# Shaping a minibinder against a DUF3363 protein

The target is a DUF3363 domain-containing protein from Hyphomonadaceae.

Target sequence: MRLEELRRAAAGETNQSGRKYAALETGERFEGVFERTADLAQGRMAIIANEKAFAMVPWRPDLERQRGRSLVIEARERGISWTLPGGRQRGIGR

Starting binder sequence: SNNFLAVFKKKNFKRIVDAVAKQDPALGKKARDKKVEKKPRKAIKQELGVLLSFLSEKDFEKVLKDKKVMKEIMATLKKALAAQ

Co-folded model of the target and the binder:
Amino acid sequence: MRLEELRRAAAGETNQSGRKYAALETGERFEGVFERTADLAQGRMAIIANEKAFAMVPWRPDLERQRGRSLVIEARERGISWTLPGGRQRGIGR
Amino acid sequence: SNNFLAVFKKKNFKRIVDAVAKQDPALGKKARDKKVEKKPRKAIKQELGVLLSFLSEKDFEKVLKDKKVMKEIMATLKKALAAQ
Repeated sequence: MRLEELRRAAAGETNQSGRKYAALETGERFEGVFERTADLAQGRMAIIANEKAFAMVPWRPDLERQRGRSLVIEARERGISWTLPGGRQRGIGR
Repeated sequence: SNNFLAVFKKKNFKRIVDAVAKQDPALGKKARDKKVEKKPRKAIKQELGVLLSFLSEKDFEKVLKDKKVMKEIMATLKKALAAQ
């Protein structure tokens, strides 16, 4: 784990935005906008932010389609999942 | 494919306080106090959550052996417990 790089990325986000990192416990949800990415040695991270806080989660190609849009992430035992606000569904008309 | 979970597990706060108590028993005792327990937990999540969101028990144990990390954890707890 590259702890110092993660800390620097989160500190940079706080310095730029005034928001604090939101640590999510299992079962917690976080609503925010997918605003930007950070390219770290261990992989690309997506930054999901609202007015006062941000989350930093592993980037995925399916998540990239939501850049600039609001979404809800949920912390699970095995990682982070996401949905659109209000239960927006995949596919045409969903 | 990726093992970085970005999830702060519930039991990890207790492990943090146990490690702190080994170095500063008085601070550990204050951080365990049920009357104020949520304040130091919230502070650790807010200030150090990214550092402490780990993929495995093994990686978490390595972090608690890191002197620089433990110094920051203890400073965060002291600040949270002094702010009333």

Every structure and outcome here is a computed prediction, with no experiment to confirm it.

## Helix 3 and the N-terminal loop

How would you characterise the impact of p.Pro40Leu/p.Glu47Asp on the bound state? It is predicted to be destabilised. Both positions lie in the binder's helix 3, and neither starts with a steady target contact, yet the mutant has no reliable placement. The contacts do not explain this, though replacing a proline and introducing aspartate, a poor helix former, might alter the helix. The starting design stays.

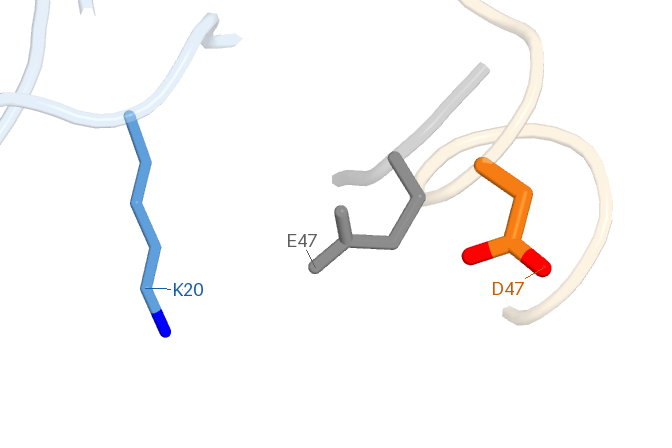
The p.Glu47Asp mutation near target Lys20, with the old side chain gray, the new one orange and the target blue. Only one of the repeated predictions is pictured each time, with dashes for its possible hydrogen bonds; the description keeps to bonds found in a majority of the models.

Does the p.Phe4Ile/p.Phe8Leu/p.Val50His/p.Leu51Tyr mutant hold on to the target more tightly? Seemingly not; its predicted grip loosens, and it is set aside. In the binder's N-terminal loop, Phe4 originally rests on target Met45 and Pro58, and Phe8 on target Glu25. In helix 3, Val50 meets target Arg7, Ala10 and Tyr21, while Leu51 meets target Leu3 and Arg7. Removing the loop's rings and adding bulk to the helix may spoil both fits, but the mutant's position is uncertain and no single mutation can be blamed.

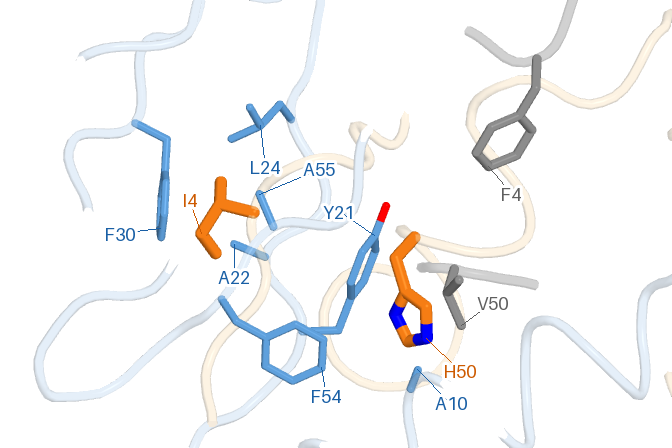
The p.Val50His and p.Phe4Ile mutations, overlaid on the earlier pose, with target Ala10, Tyr21, Leu24 and Phe30.

True or false: p.Asn3His would cost the binder some of its binding. False; predicted binding stays about the same. Neither asparagine nor histidine makes a lasting target contact from this loop position. Nearby, binder Leu5 loses its packing against target Arg78, apparently at little cost. The mutation is not kept.

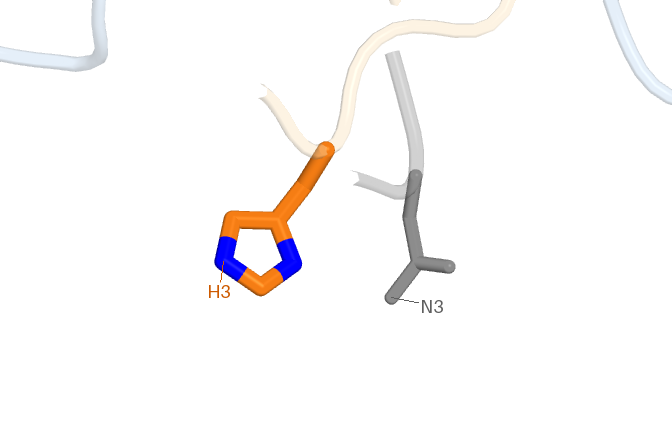
The p.Asn3His mutation, with no target residue close enough to draw.

Does p.Leu52Phe reduce binding to the target? No, it increases predicted binding. This helix 3 position has no steady contact with the target before or after, so direct contacts cannot account for the gain. Perhaps the larger ring fills space within the binder and steadies the neighbouring Val50 and Leu51. The Phe52 mutant becomes the best design so far.

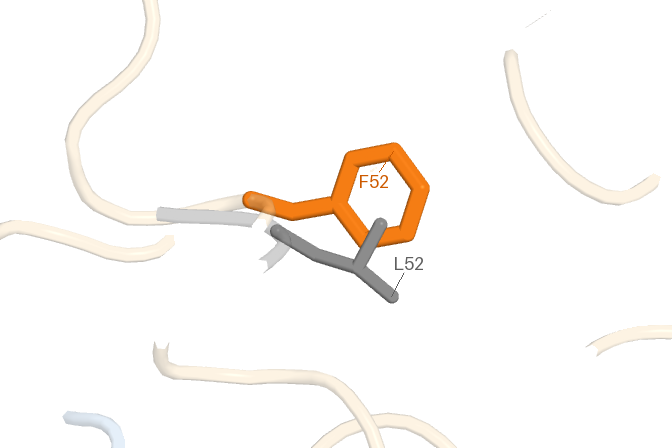
The p.Leu52Phe mutation, with no target residue within drawing range.

Is this binder, now carrying Phe52, improved by p.Asn3His? It appears not; the prediction hardly changes. Binder Asn3 now grazes target Arg94, whereas histidine finds no regular partner. So faint a contact seems to contribute little, and Asn3 stays.

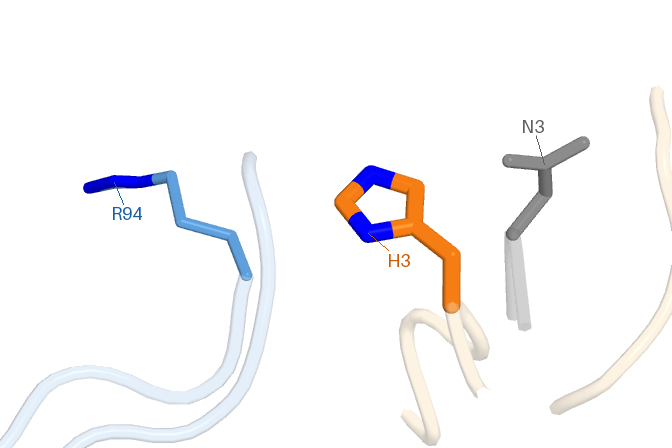
The p.Asn3His mutation beside target Arg94.

## The binder's loops and their neighbours

What does p.Phe8His/p.Gln46Met/p.Ser53Leu/p.Leu55Phe do to the bound state? The modelled complex is greatly destabilised. Beforehand, binder Phe8 hydrogen-bonds backbone to backbone with target Leu24 and lies against Glu25, while binder Leu55 rests on target Leu3. In helix 3, Gln46 only brushes target Lys20, and Ser53 target Tyr21 and Ala23. A more polar ring at position 8 or a bulkier one at 55 could disturb the loops' packing, but the mutant cannot be placed well enough to tell. It is dropped.

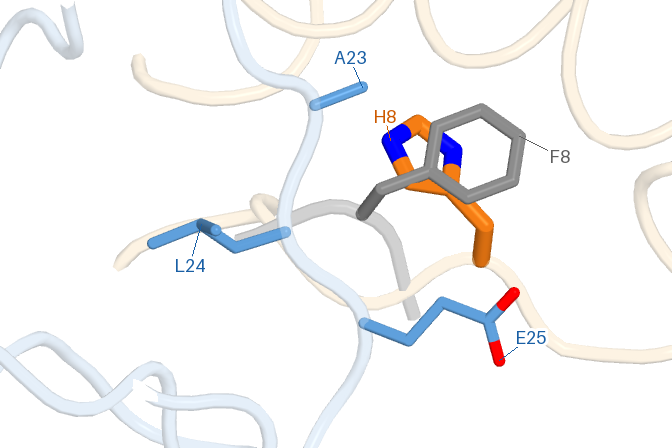
The p.Phe8His mutation with target Ala23, Leu24 and Glu25.

Does the p.Leu5Lys/p.Phe54Asn mutant grip the target more tightly? Seemingly yes, by a large predicted margin, and it becomes the best design so far. Binder Leu5 packs against target Arg78 and Gly79, whereas lysine only skims these, Pro58 and Ile80. In the loop after helix 3, Phe54 covers target Leu6, Met45 and Met56, whereas asparagine keeps only Leu6.

Both positions give up packing, yet binder Phe4 gains contact with target Leu6 and Leu40. One reading is that removing the ring at 54 lets Phe4 settle into this hydrophobic patch, though the two mutations cannot be credited separately.

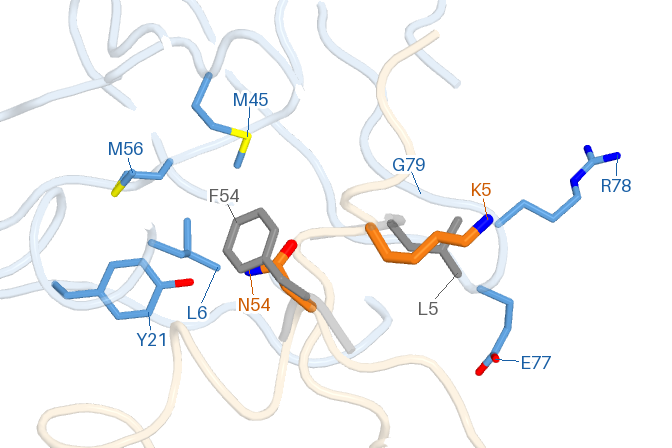
The p.Leu5Lys and p.Phe54Asn mutations with target Leu6, Met45, Met56, Arg78 and Gly79.

True or false: p.Lys5Ser/p.Phe8Asn/p.Arg41Asn/p.Gln46Met would cost the binder some binding. True; much of the predicted binding is lost, and no dependable complex emerges. Binder Lys5 and Gln46 touch the target only lightly, but Phe8 packs against target Glu25 and Arg41 forms a salt bridge with it. Asparagine offers neither the ring's surface nor arginine's charge and reach, so a weakened hold on Glu25 is a plausible cause. None of these mutations is kept.

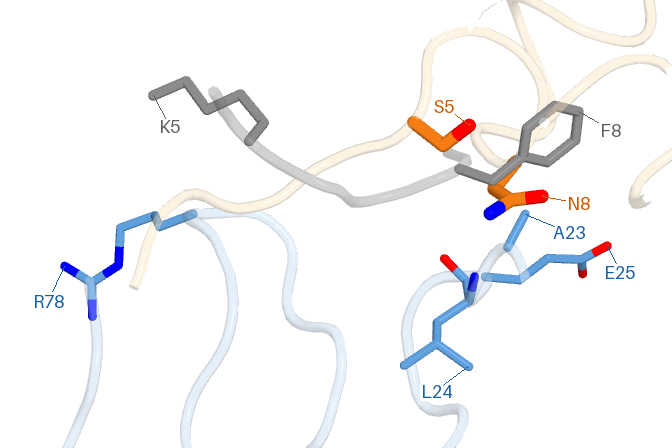
The p.Lys5Ser and p.Phe8Asn mutations, overlaid on the earlier pose, with target Ala23, Leu24, Glu25 and Arg78.

Does p.Lys5Ala/p.Ala6Val/p.Gln23Asn/p.Leu51Val reduce binding? Yes, predicted binding falls sharply, and the mutant, whose placement is unclear, is discarded. In the best design so far, Ala6 nestles against target Val57 and Ile80, and Leu51 against target Leu3 and Arg7. Binder Lys5 makes only glancing contacts, and Gln23, in helix 1, none that persist. A branched valine may crowd the site at position 6, although the other mutations could contribute.

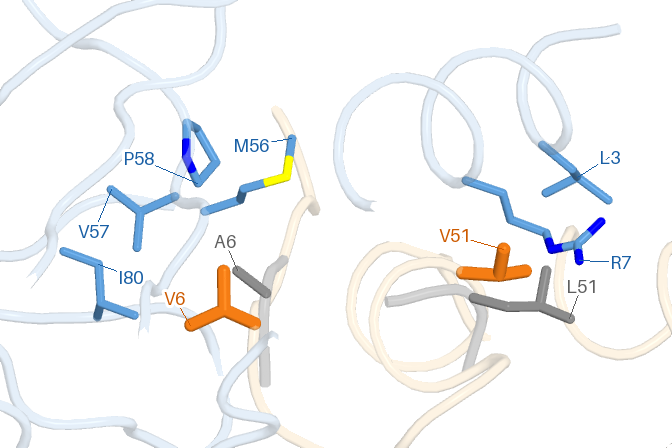
The p.Ala6Val and p.Leu51Val mutations with target Leu3, Arg7, Val57 and Ile80.

Is the binder improved by p.Ala6His/p.Gly49Ser? It appears not; computed binding becomes far worse, with no convincing bound arrangement. Histidine puts a polar ring where alanine's methyl group meets target Val57 and Ile80. Serine adds a side chain where Gly49, in helix 3, just reaches target Tyr21 and Ala23. Either could obstruct a close approach, and neither is carried forward.

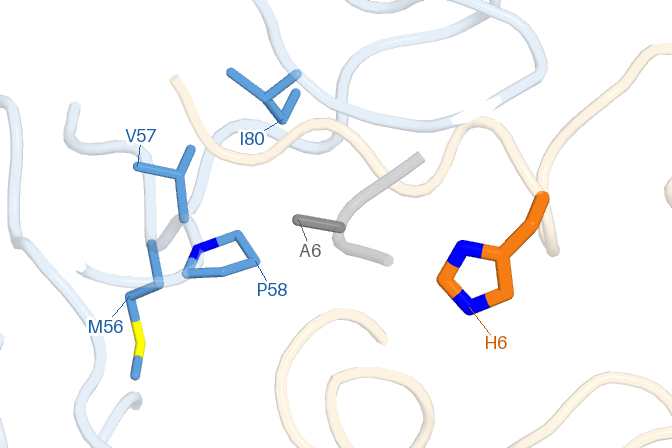
The p.Ala6His mutation, overlaid on the earlier pose, with target Met56, Val57, Pro58 and Ile80.

## The target's helix and hydrophobic strands

How would you describe the effect of p.Val50Ala on the bound state? It is predicted to be severely destabilised. Binder Val50 now sits among Leu6, Arg7 and Ala10 of the target's helix and Tyr21 of a target loop. Alanine lacks valine's branches and probably leaves this site underfilled. This small loss alone makes the binder's position uncertain, so Val50 stays.

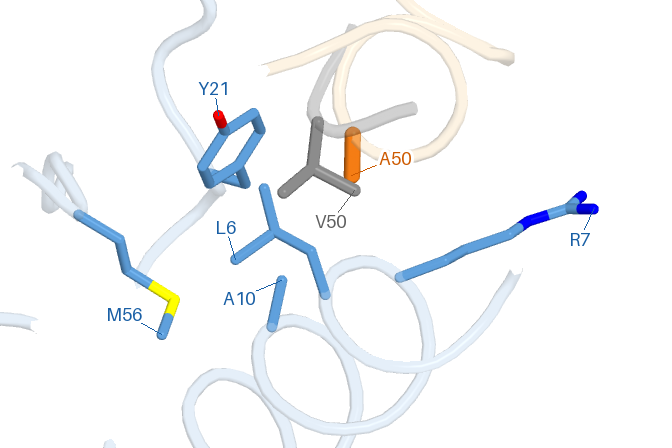
The p.Val50Ala mutation among target Leu6, Arg7, Ala10, Tyr21 and Met56.

Does the p.Glu47Asp mutant hold on more tightly? Seemingly not; its modelled grip loosens greatly, and Glu47 is retained. This helix 3 glutamate only grazes target Arg7, which hardly explains why the mutant has no well-defined binding mode. Aspartate keeps the charge, so its shorter reach or weaker helix preference may matter in this particular sequence.

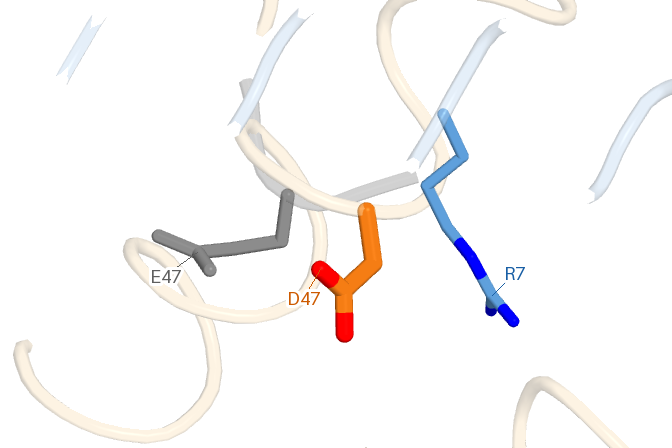
The p.Glu47Asp mutation beside target Arg7.

True or false: p.Ala6Asn would cost the binder some of its hold. True; the predicted loss is large, and the mutant finds no trustworthy placement. Binder Ala6 faces the hydrophobic strand residues Val57 and Ile80 of the target, where an amide would probably lack both room and hydrogen-bond partners. This mutant isolates position 6, and a size limit would also fit the valine and histidine mutants. Alanine stays.

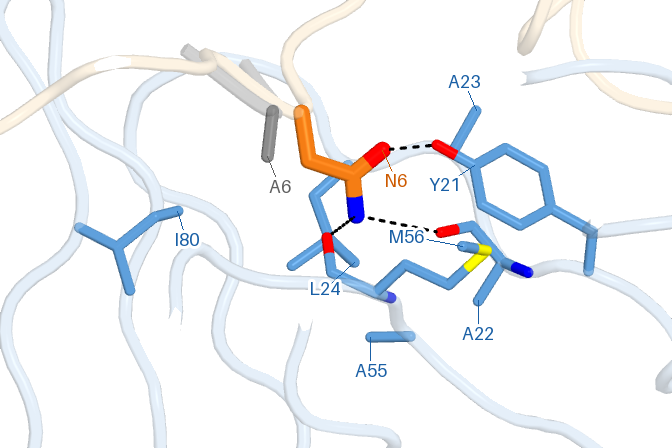
The p.Ala6Asn mutation with target Tyr21, Leu24, Met56 and Ile80.

Does p.Leu48Trp/p.Asn54Asp reduce binding? Yes, it greatly reduces predicted binding and is not kept. In helix 3, Trp48 packs against target Arg7, which leucine only brushes, and binder Lys45 gains a hydrogen bond to the backbone of target Ala23. Binder Asp54 still meets target Leu6. However, binder Asn2 loses its packing with target Gly43, and binder Phe4 with target Leu40 and Gln42. The bulky ring, or a new charge beside a hydrophobic patch, may unseat the N-terminal loop at a cost the added contacts cannot repay.

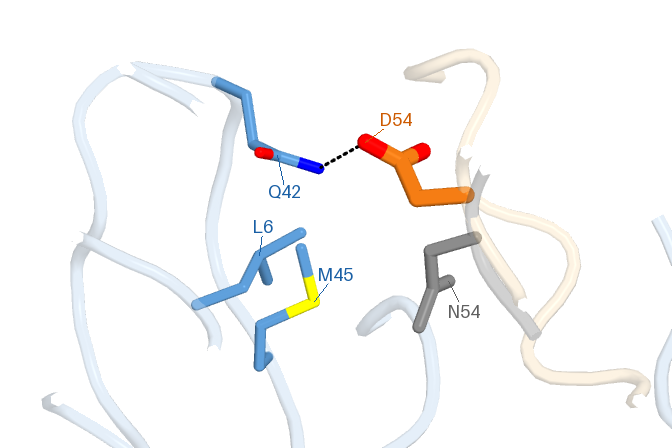
The p.Asn54Asp mutation with target Leu6, Gln42 and Met45.

## Around target Gly43 and Glu25

Is the binder improved by p.Asn2Tyr/p.Leu48Glu? It appears not; expected binding drops steeply, and the mutant is left behind. Binder Asn2 lies against target Gly43 and Pro58 and hydrogen-bonds to the backbone of target Arg44, a compact arrangement that tyrosine may be unable to copy. Binder Leu48 lightly touches target Arg7, so glutamate might seem a good partner there. With the mutant's position unresolved, we cannot tell whether they pair or which mutation does the damage.

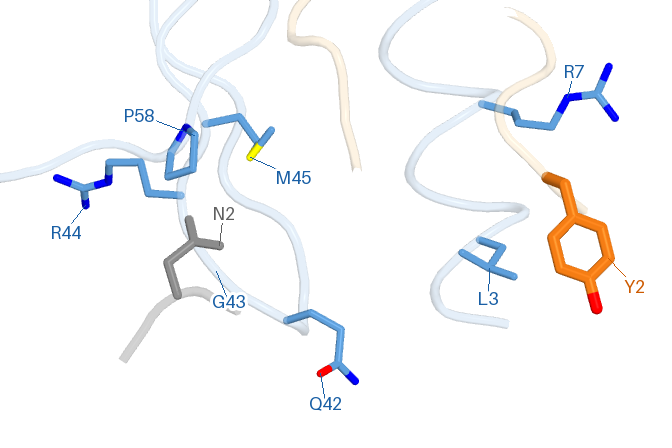
The p.Asn2Tyr mutation, overlaid on the earlier pose, with target Gln42, Gly43, Arg44, Met45 and Pro58.

How does p.Ala6Trp/p.Lys45Asn affect the bound state? It is heavily destabilised in the prediction, with no clear docking position. From helix 3, Lys45 packs against target Ala23 and Glu25 and forms salt bridges with Glu25 and Glu28, which neutral asparagine cannot do. Tryptophan, meanwhile, probably overfills alanine's place against target Val57 and Ile80. Since changing position 6 alone can be so costly, the share due to Lys45 is unknown. Both mutations are discarded.

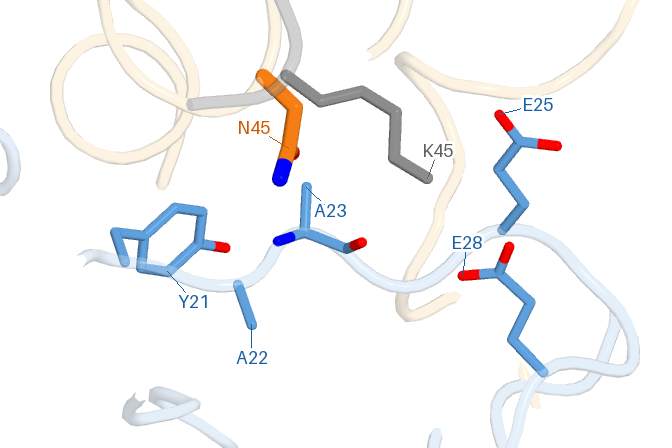
The p.Lys45Asn mutation, overlaid on the earlier pose, with target Ala23, Glu25 and Glu28.

Does the p.Phe4Tyr/p.Glu47Asp/p.Leu51Val/p.Val69Met mutant hold the target more tightly? Seemingly yes; predicted binding improves, and all four mutations are kept. Binder Tyr4 preserves the ring's contacts with target Leu6, Leu40, Gln42 and Met45 and adds Gly43. Binder Val51 still meets target Leu3 and Arg7, and Asp47 still grazes that arginine. So does Met69 in helix 5, where valine has no steady contact. Elsewhere, binder Val7 gains packing against target Ile80, and binder Phe8 a backbone hydrogen bond with target Thr26.

A better-seated N-terminal loop may explain the gain, but no mutation can claim it alone. Notice that Asp47, so damaging by itself, is accommodated in this company, for reasons its contacts do not reveal.

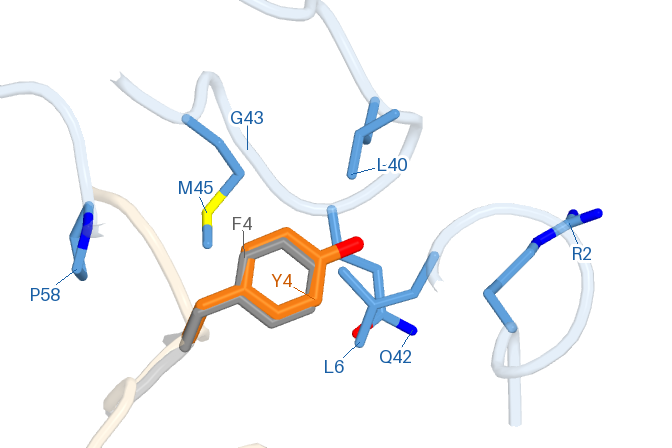
The p.Phe4Tyr mutation with target Leu6, Leu40, Gln42, Gly43 and Met45.

## The interface as a whole

This last mutant is the best overall and is predicted to bind far better than the starting design. It carries p.Phe4Tyr/p.Leu5Lys/p.Glu47Asp/p.Leu51Val/p.Leu52Phe/p.Phe54Asn/p.Val69Met.

Final binder sequence: SNNYKAVFKKKNFKRIVDAVAKQDPALGKKARDKKVEKKPRKAIKQDLGVVFSNLSEKDFEKVLKDKKMMKEIMATLKKALAAQ

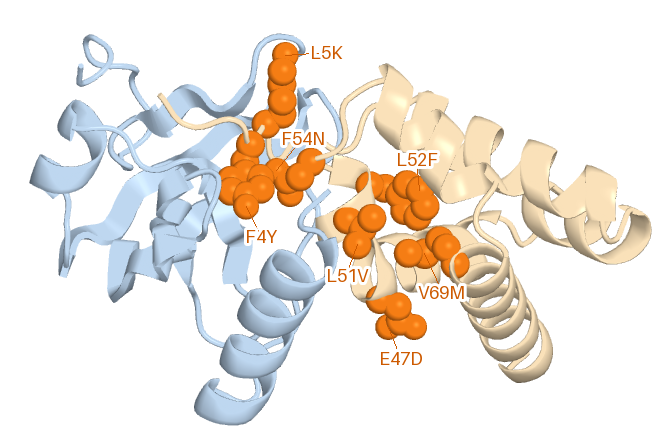
The whole final complex, with the target pale blue, the binder pale orange and side chains that differ from the start as orange spheres.

So what does this target want? The predictions favour a closely fitted N-terminal loop on the binder. Asn2 and Asn3 hydrogen-bond to the target's backbone, and an aromatic ring at position 4 covers target Leu6, Leu40 and Met45. Small Ala6 and hydrophobic Val7 lie against target Ile80, while Phe8 rests on target Glu25 and pairs with the backbone on either side.

From helix 3, they favour valine's hydrophobic bulk at 50, an aliphatic side chain at 51 and phenylalanine at 52, whose benefit seems indirect. The favoured designs also keep binder Arg41 and Lys45 opposite target Glu25, and binder Glu72 opposite target Arg7, though none of these charges is tested alone. A modest, neutral asparagine at 54 does well together with Lys5.

The predictions argue most clearly against enlarging binder Ala6 or shrinking Val50. Mutants with several changes also caution against replacing Asn2 or Phe8, removing the positive charges facing target Glu25, or combining a bulky residue at 48 with an acidic one at 54. Aspartate at 47 is disfavoured on its own and does well only alongside Tyr4, Val51 and Met69.